# Mutational analysis of an antibody Fv directed against ribonuclease P protein

The target was the protein component of ribonuclease P from Micrococcales.

Target sequence: MVVVQMRTHSMTDPGPTRVGFVVSKAVGDAVTRNRVKRILRHAVAARLSQIGEGQDIVIRALPSASHGVSTTGSRRLRAEVDTLLDRVCESSPSRPSPLVSR

Starting heavy (HC) and light (LC) variable domains, each numbered sequentially: VH: EVKLEESGGGLVQPGGSMKLSCVASGITFSDNQFSWVRQSPEKGLEWVAEILTEAYDSATHYAASVKGRFTISRDDSKSSVYLQMNNLRPEDTGIYYCTTLSNWNVLDFYWGQGTSLTVSS VL: DIVLTQSPASLAVSLGQRATISCRASESLSEGGYNGLNWFQQRPGQPPKLLIYAASVLLSGVPARFSGSGSGTDFSLNIHPMEEDDTAMYFCQQEYTDVKTFGGGTKLEIK

Predicted structure:
Amino acid sequence: MVVVQMRTHSMTDPGPTRVGFVVSKAVGDAVTRNRVKRILRHAVAARLSQIGEGQDIVIRALPSASHGVSTTGSRRLRAEVDTLLDRVCESSPSRPSPLVSR
Amino acid sequence: EVKLEESGGGLVQPGGSMKLSCVASGITFSDNQFSWVRQSPEKGLEWVAEILTEAYDSATHYAASVKGRFTISRDDSKSSVYLQMNNLRPEDTGIYYCTTLSNWNVLDFYWGQGTSLTVSS
Amino acid sequence: DIVLTQSPASLAVSLGQRATISCRASESLSEGGYNGLNWFQQRPGQPPKLLIYAASVLLSGVPARFSGSGSGTDFSLNIHPMEEDDTAMYFCQQEYTDVKTFGGGTKLEIK
């Protein structure tokens, strides 16, 4: 339902990690898309301190993320974000790689 | 440094109209959604309206108490948010805060200092 | 609209003691492990400031003596130990729906 793209800041000045959310129009209408964004934002907020500094992270919702507005779908969306963030915390490359969540 | 500056408040008679403005600086305006929140001694804090980013069709939502009377809008070229308030009632009296939420930073929430509106005969 | 009921409306706490503020929602604010409830502090003469996001996540710069807990319809803000700077109004706010609502507020003072 989601993919993660990560970029390390090119400058040496330490700054806080920033996490952006991209929810395409293929997910649904603006209400649905904003709901998906809130779910993703809440899932990341609990993990933000574990990611470290100096990263730009983009979490992209795929069209199937429209199922994430239900109670069951929300739980699955949260679990998928957690899995992707575990991988981000383990690797920390100098340039982000696109990851396709399945 | 993020700065939200509200203006346009004042004294107005019931049934009148007023337009509030909020000018934002220190942020990438187009990445931010905005809200108006008002505060009065009688009702405490009350969310009034929001406007999303263009990525979310600049969609708007309103509290039931203001729907049909208030219109939130944004002008990204002027880094400004507006609240047009028509058919004002004494219950609309309060301090109006402009608030923002970044689509880019998860915990970046900013509030202005507020502008005072009084609706009284 | 989701109604948030805060209790107590006013609370006086001695320095160093525990302050507990409750927020109860008319509908569940929980879905899939997230909680759409936030806590705000408003010191006299200042705009509100977000303290706690998603029931339990402290914002940067918020002292560790603040904590949030709860799920479903019942949430709490705890301050321990109480300090003089904590004299303020405290509000819960839900963002579970697109139409946000606030609790009625709790005035917290030093006893």
């Amino acid at each position: 339902m989601v993919v993660v793209q990560m970029r390390t800041h090119s400058m040496t000045d330490p700054g806080p990690t920033r996490v952006g959310f991209v929810v395409s129009k293929a997910v649904g209408d603006a209400v649905t898309r904003n709901r998906v964004k809130r779910i993703l934002r809440h899932a990341v907020a609990a993990r933000l301190s574990q990611i470290g500094e100096g990263q730009d992270i983009v979490i992209r919702a795929l069209p199937s993320a429209s199922h994430g507005v239900s109670t069951t779908g929300s739980r699955r969306l949260r679990a998928e974000v957690d899995t992707l963030l575990d991988r981000v915390c383990e690797s920390s490359p100098s340039r982000p790689s696109p990851l396709v969540s399945r | 440094e993020v700065k939200l500056e509200e203006s346009g408040g004042g004294l107005v008679q019931p049934g009148g109209s007023m337009k509030l403005s909020c000018v934002a600086s220190g942020i990438t305006f187009s990445d931010n959604q905005f809200s108006w929140v008002r505060q009065s001694p009688e009702k405490g804090l009350e969310w009034v309206a929001e406007i999303l980013t263009e990525a979310y069709d600049s969609a708007t939502h309103y509290a039931a108490s203001v729907k049909g009377r208030f219109t939130i809008s944004r002008d990204d070229s002027k880094s400004s948010v507006y609240l047009q308030m028509n058919n004002l009632r004494p219950e609309d009296t309060g301090i109006y805060y402009c608030t923002t939420l970044s689509n880019w930073n998860v915990l970046d929430f900013y509030w202005g200092q507020g502008t005072s509106l009084t609706v009284s005969s | 609209d989701i109604v948030l009921t805060q209790s107590p409306a006013s609370l006086a706490v001695s320095l160093g003691q525990r302050a507990t503020i409750s927020c109860r929602a008319s509908e569940s604010l929980s879905e899939g492990g997230y909680n759409g409830l936030n806590w705000f502090q408003q010191r006299p003469g200042q705009p509100p400031k977000l303290l706690i996001y998603a029931a339990s996540v402290l914002l940067s710069g918020v002292p560790a003596r603040f904590s949030g807990s709860g799920s479903g319809t019942d949430f709490s803000l705890n301050i321990h130990p109480m300090e003089e700077d904590d004299t303020a109004m405290y509000f819960c706010q839900q963002e579970y729906t697109d139409v946000k609502t606030f609790g009625g507020g709790t005035k917290l003072e030093i006893k």

All structures and mutational effects described here were computed, and none was measured experimentally.

## 1. HC L52V and LC G36S

The first trial combined HC L52V with LC G36S and ranked worse than the starting design, which remained the parent. HC Leu52 had rested against target Asn34, while LC Gly36 had only grazed target His42. The variant could not be placed reliably on the target, so no contacts explained the decline.

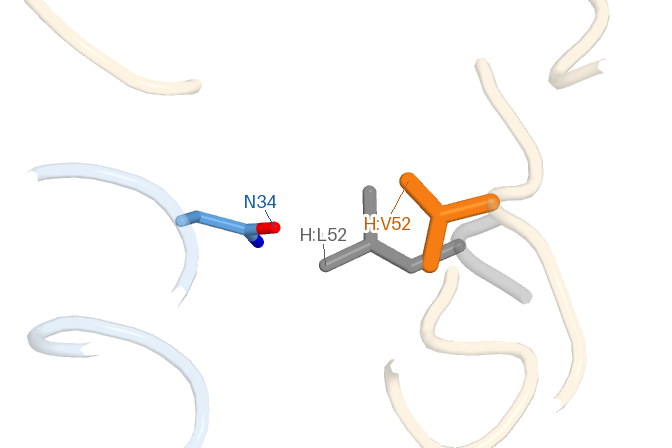
HC L52V beside target Asn34, with the old side chain in gray, the new one in orange and the target in blue. Only one of the repeated predictions is pictured each time, with dashes for its possible hydrogen bonds; the discussion ignores those that don't recur across predictions.

## 2. HC N103D and HC N105G

With HC N103D and HC N105G, both in CDR-H3, predicted binding was greatly improved, and the pair was carried forward. HC Asp103 turned a hydrogen bond with target Lys37 into a salt bridge and paired its backbone with that of target Phe21. HC Gly105 gave up packing against target Arg18, but its main chain hydrogen-bonded to the target's Val19 backbone and to Arg41. Charge complementarity and glycine's flexibility probably helped seat the loop along the target strand.

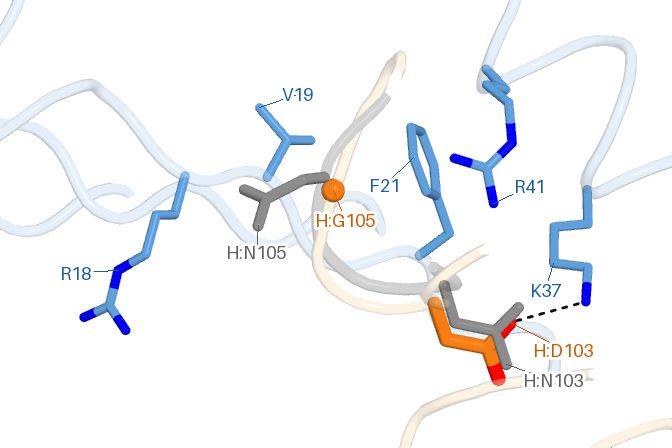
HC N103D and HC N105G with target Arg18, Val19, Phe21, Lys37 and Arg41.

## 3. HC G105A and LC E95R

Together, HC G105A and LC E95R were predicted to be severely damaging. No dependable binding mode emerged. The added methyl group may have disturbed backbone pairing with target Val19, while arginine brought positive charge to a CDR-L3 position that had contacted target Arg38.

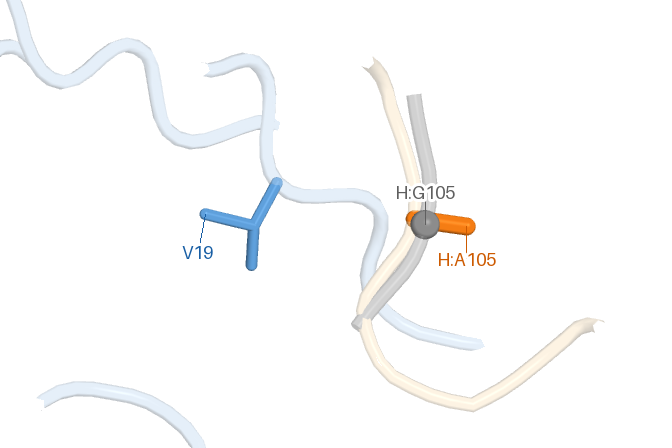
HC G105A beside target Val19.

## 4. LC E31M and LC Y53F

The variant carrying LC E31M and LC Y53F ranked better and became the parent. In CDR-L1, LC Glu31 had hydrogen-bonded to target Ser74 and the Thr71 backbone. Methionine lay against target Arg35, Val69, Ser70 and Ser74, bonding to the last through its main chain, which suggested that a flexible nonpolar side chain suited this patch. In the framework, LC Phe53 kept tyrosine's contacts with target Arg41 and Ala45, but not His42. Neither mutation was tested alone.

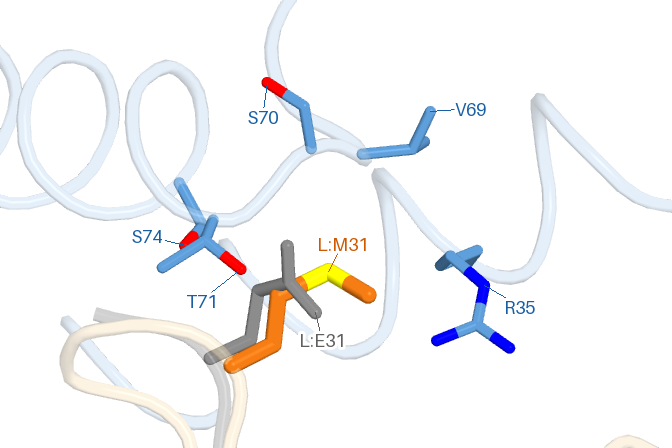
LC E31M among target Arg35, Val69, Ser70, Thr71 and Ser74.

## 5. HC V106I and LC G33S

Predicted binding was sharply reduced by HC V106I with LC G33S. HC Val106 had occupied a hydrophobic site formed by target Val19, Phe21, Val44, Ala45 and Leu48, and isoleucine lost the Phe21 contact. LC Gly33 had made backbone hydrogen bonds to target His42 and Arg78, whereas serine bonded only to Arg78. These modest changes did not fully explain so large a decline.

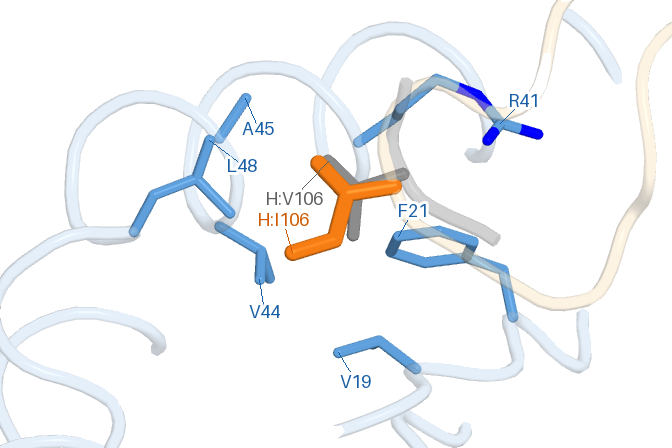
HC V106I with target Val19, Phe21, Arg41, Val44, Ala45 and Leu48.

## 6. HC Y56Q and LC A54Y

The pairing of HC Y56Q and LC A54Y ranked far worse than the parent. In CDR-H2, HC Tyr56 had packed against target Val23, Arg33, Asn34 and Lys37. Glutamine substituted hydrogen bonds to Arg33 and the Val23 backbone, while HC Gln33 and HC Ala55 lost their bonds to the target. LC Tyr54 reached beyond target His42 to Arg38 and Arg41. The new contacts apparently could not offset the lost aromatic packing, the added LC bulk, or both.

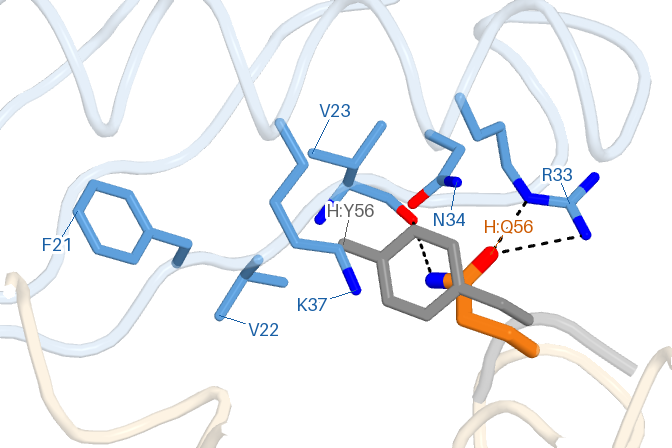
HC Y56Q near target Val23, Arg33, Asn34 and Lys37.

## 7. HC L101Q and LC D98W

Introducing HC L101Q and LC D98W was expected to hurt binding substantially. HC Gln101 still lay against target Arg41, although it was more polar than leucine. LC Asp98 had formed a salt bridge with target Arg38, whereas tryptophan merely brushed that residue and Val31. The large ring thus seemed to offer little in return for the lost charge pair.

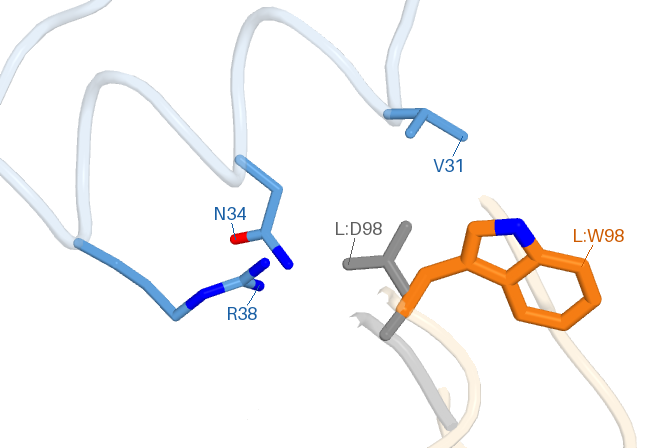
LC D98W near target Val31, Asn34 and Arg38.

## 8. HC L107P and LC Y96N

HC L107P with LC Y96N was predicted to be highly damaging. Both leucine and proline made only marginal contact at HC position 107, but neighbouring HC Val106 lost its backbone bond to target Arg41, perhaps because proline constrained the loop. LC Asn96 retained tyrosine's main-chain bond to target Arg35 but lost that to Arg38. LC Met31 also lost contact with target Val69 and Ser70.

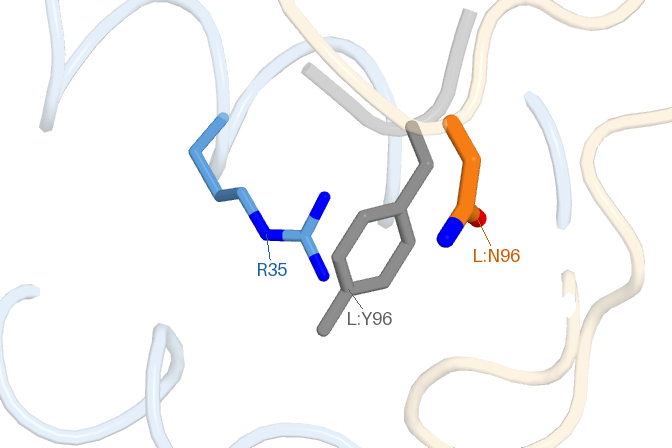
LC Y96N beside target Arg35.

## 9. HC D103V and HC G105M

When HC D103V and HC G105M were combined, the design ranked far worse. Its position on the target was uncertain. Valine could not reproduce the salt bridge to target Lys37, and methionine may have disfavoured the backbone geometry that glycine had adopted beside target Val19.

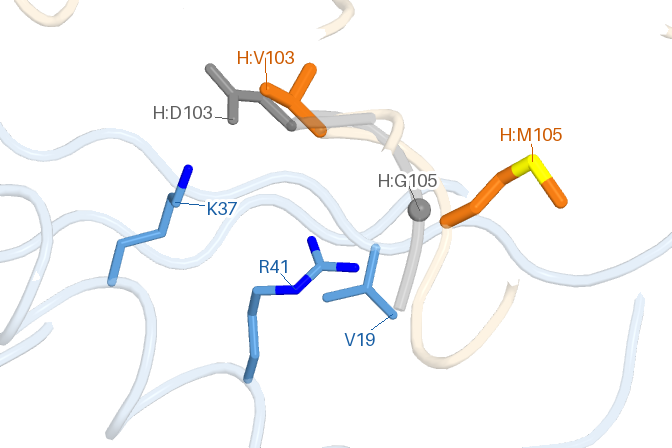
HC D103V and HC G105M with target Val19, Lys37 and Arg41.

## 10. LC A54G and LC D98Q

The mutations LC A54G and LC D98Q were predicted to be advantageous together, and both entered the parent. In CDR-L2, LC Gly54 exchanged alanine's packing against target His42 for a backbone hydrogen bond, and LC Phe53 regained contact with that histidine. LC Gln98 gave up the salt bridge with target Arg38 and settled against Val31. That bridge therefore appeared dispensable, making its loss alone an unlikely explanation for trial 7.

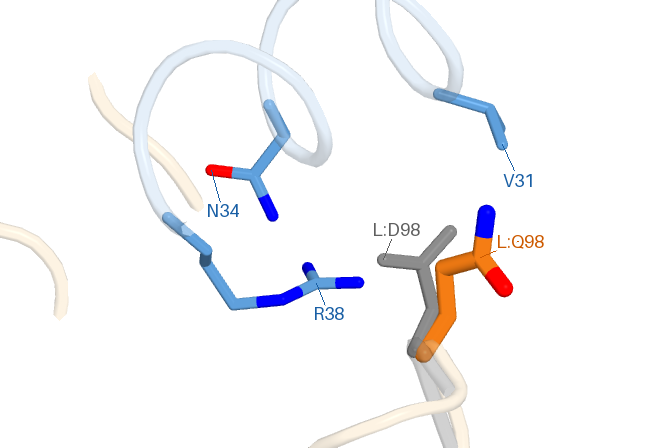
LC D98Q near target Val31, Asn34 and Arg38.

## 11. HC D103N and HC G105A

Reverting one position through HC D103N while adding HC G105A greatly reduced predicted binding. No reliable complex was obtained. The charge facing target Lys37 was removed, as was the glycine beside target Val19. Because the starting design had accommodated asparagine at both positions, size alone was unlikely to be the cause, and backbone preference may have mattered.

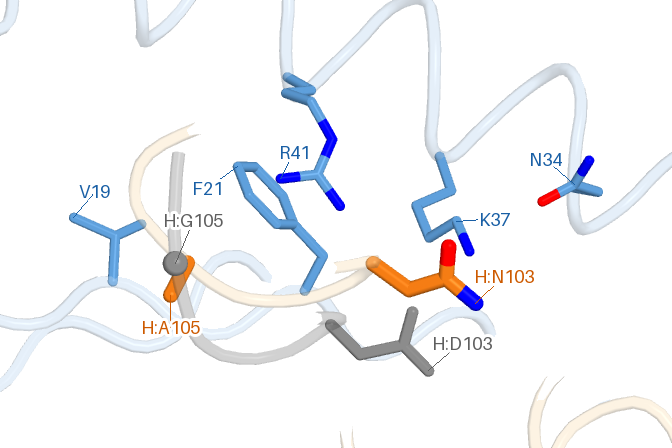
HC D103N and HC G105A, laid onto the parent's pose, with target Val19, Phe21, Asn34, Lys37 and Arg41.

## 12. HC V106D and LC Y34S

A variant with HC V106D and LC Y34S ranked far worse than the parent. The Fv shifted, and HC Asp106 left the hydrophobic site for a glancing contact with target Thr17, consistent with the cost of burying a charge. HC Ser102 and HC Gly105 lost their backbone bonds to target Arg41. LC Tyr34 had covered target Arg38, Ile39 and His42, of which serine kept only His42 while gaining a hydrogen bond to Arg78.

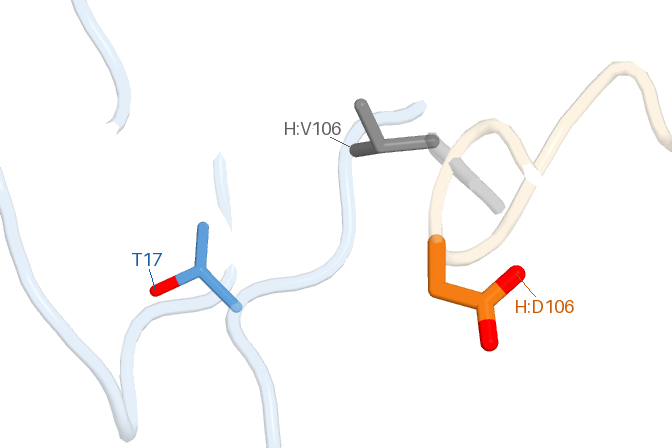
HC V106D near target Thr17, with the parent laid onto the new pose.

## 13. LC M31E and LC Y34V

Predicted binding was reduced when LC M31E accompanied LC Y34V. The restored glutamate formed a salt bridge with target Arg35 and bonded to the Thr71 backbone, but gave up methionine's contacts with Ile39, Val69 and Ser70. LC Val34 touched target His42 without reaching Arg38 or Ile39. The lost packing probably outweighed the new polar interactions.

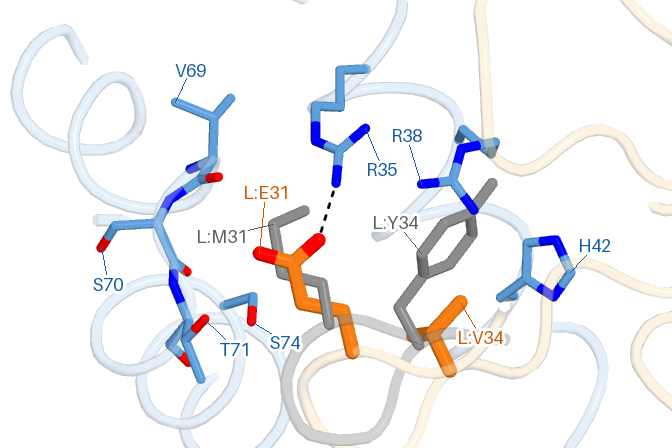
LC M31E and LC Y34V with target Arg35, Arg38, His42, Val69, Ser70, Thr71 and Ser74.

## 14. LC Y34G and LC G54K

The combination of LC Y34G and LC G54K was expected to hurt binding severely. Modelling gave no trustworthy arrangement of the complex. Glycine removed the ring that had covered target Arg38, Ile39 and His42, while lysine added bulk and positive charge beside an already basic helix. Either change could have contributed.

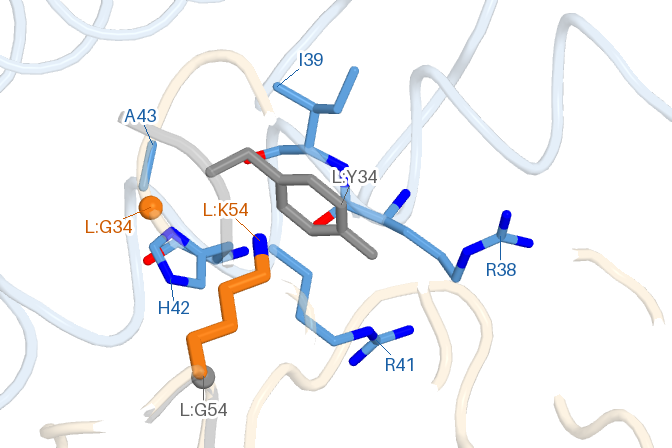
LC Y34G and LC G54K, laid onto the parent's pose, with target Arg38, Ile39, Arg41, His42 and Ala43.

## 15. HC Y56W and HC L107R

With HC Y56W and HC L107R, the design ranked far worse. It adopted a different binding mode, in which HC Trp56 lay against target Val69, Ser70, Thr71 and Ser74, away from tyrosine's site around Val23. HC Leu107 had touched target Leu48, whereas arginine formed salt bridges with target Asp82 and Asp86 and approached the like-charged Arg47. The original interface may have been unable to accommodate the larger ring or the new charge.

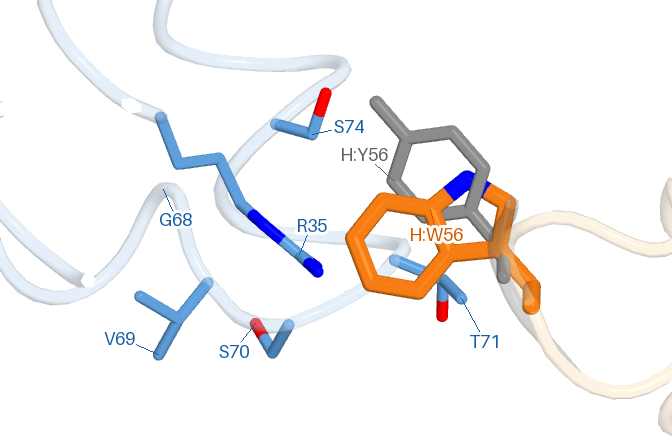
HC Y56W with target Arg35, Val69, Ser70, Thr71 and Ser74, with the parent laid onto the new pose.

## The resulting design and the target's preferences

The best design arose in trial 10 and ranked far better than the start, with a confidently predicted interface. It carried HC N103D and N105G, together with LC E31M, Y53F, A54G and D98Q.

Final sequences: VH: EVKLEESGGGLVQPGGSMKLSCVASGITFSDNQFSWVRQSPEKGLEWVAEILTEAYDSATHYAASVKGRFTISRDDSKSSVYLQMNNLRPEDTGIYYCTTLSDWGVLDFYWGQGTSLTVSS VL: DIVLTQSPASLAVSLGQRATISCRASESLSMGGYNGLNWFQQRPGQPPKLLIFGASVLLSGVPARFSGSGSGTDFSLNIHPMEEDDTAMYFCQQEYTQVKTFGGGTKLEIK

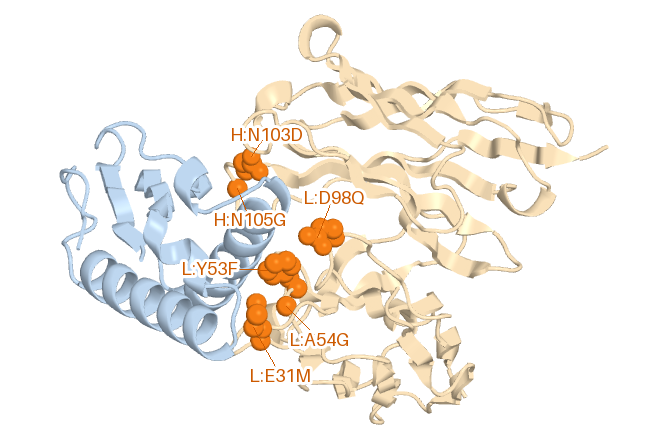
The final complex, with the target in pale blue, the Fv in pale orange and side chains that differ from the start as orange spheres.

Because mutations were always paired, preferences at single positions remained inferences. In CDR-H3, the predictions favoured a loop that paired with the target strand at Val19 and Phe21, with acidic HC Asp103 facing target Lys37, flexible HC Gly105, and compact, nonpolar HC Val106 between strand and helix. They also favoured keeping HC Tyr56 and the leucines at HC positions 52, 101 and 107.

On the light chain, the predictions favoured nonpolar packing from Met31, aromatic rings at positions 34, 53 and 96, glycine at 54 beside target His42, and glutamine at 98 against target Val31. They argued against replacing HC Gly105, enlarging or charging HC Val106, trimming the interface tyrosines to smaller non-aromatic residues, and adding positive charge near the basic helix. Acidic residues were not favoured everywhere on this basic surface: the best-ranked design had salt bridges from HC Asp57 and HC Asp103, but neutral side chains at LC positions 31 and 98.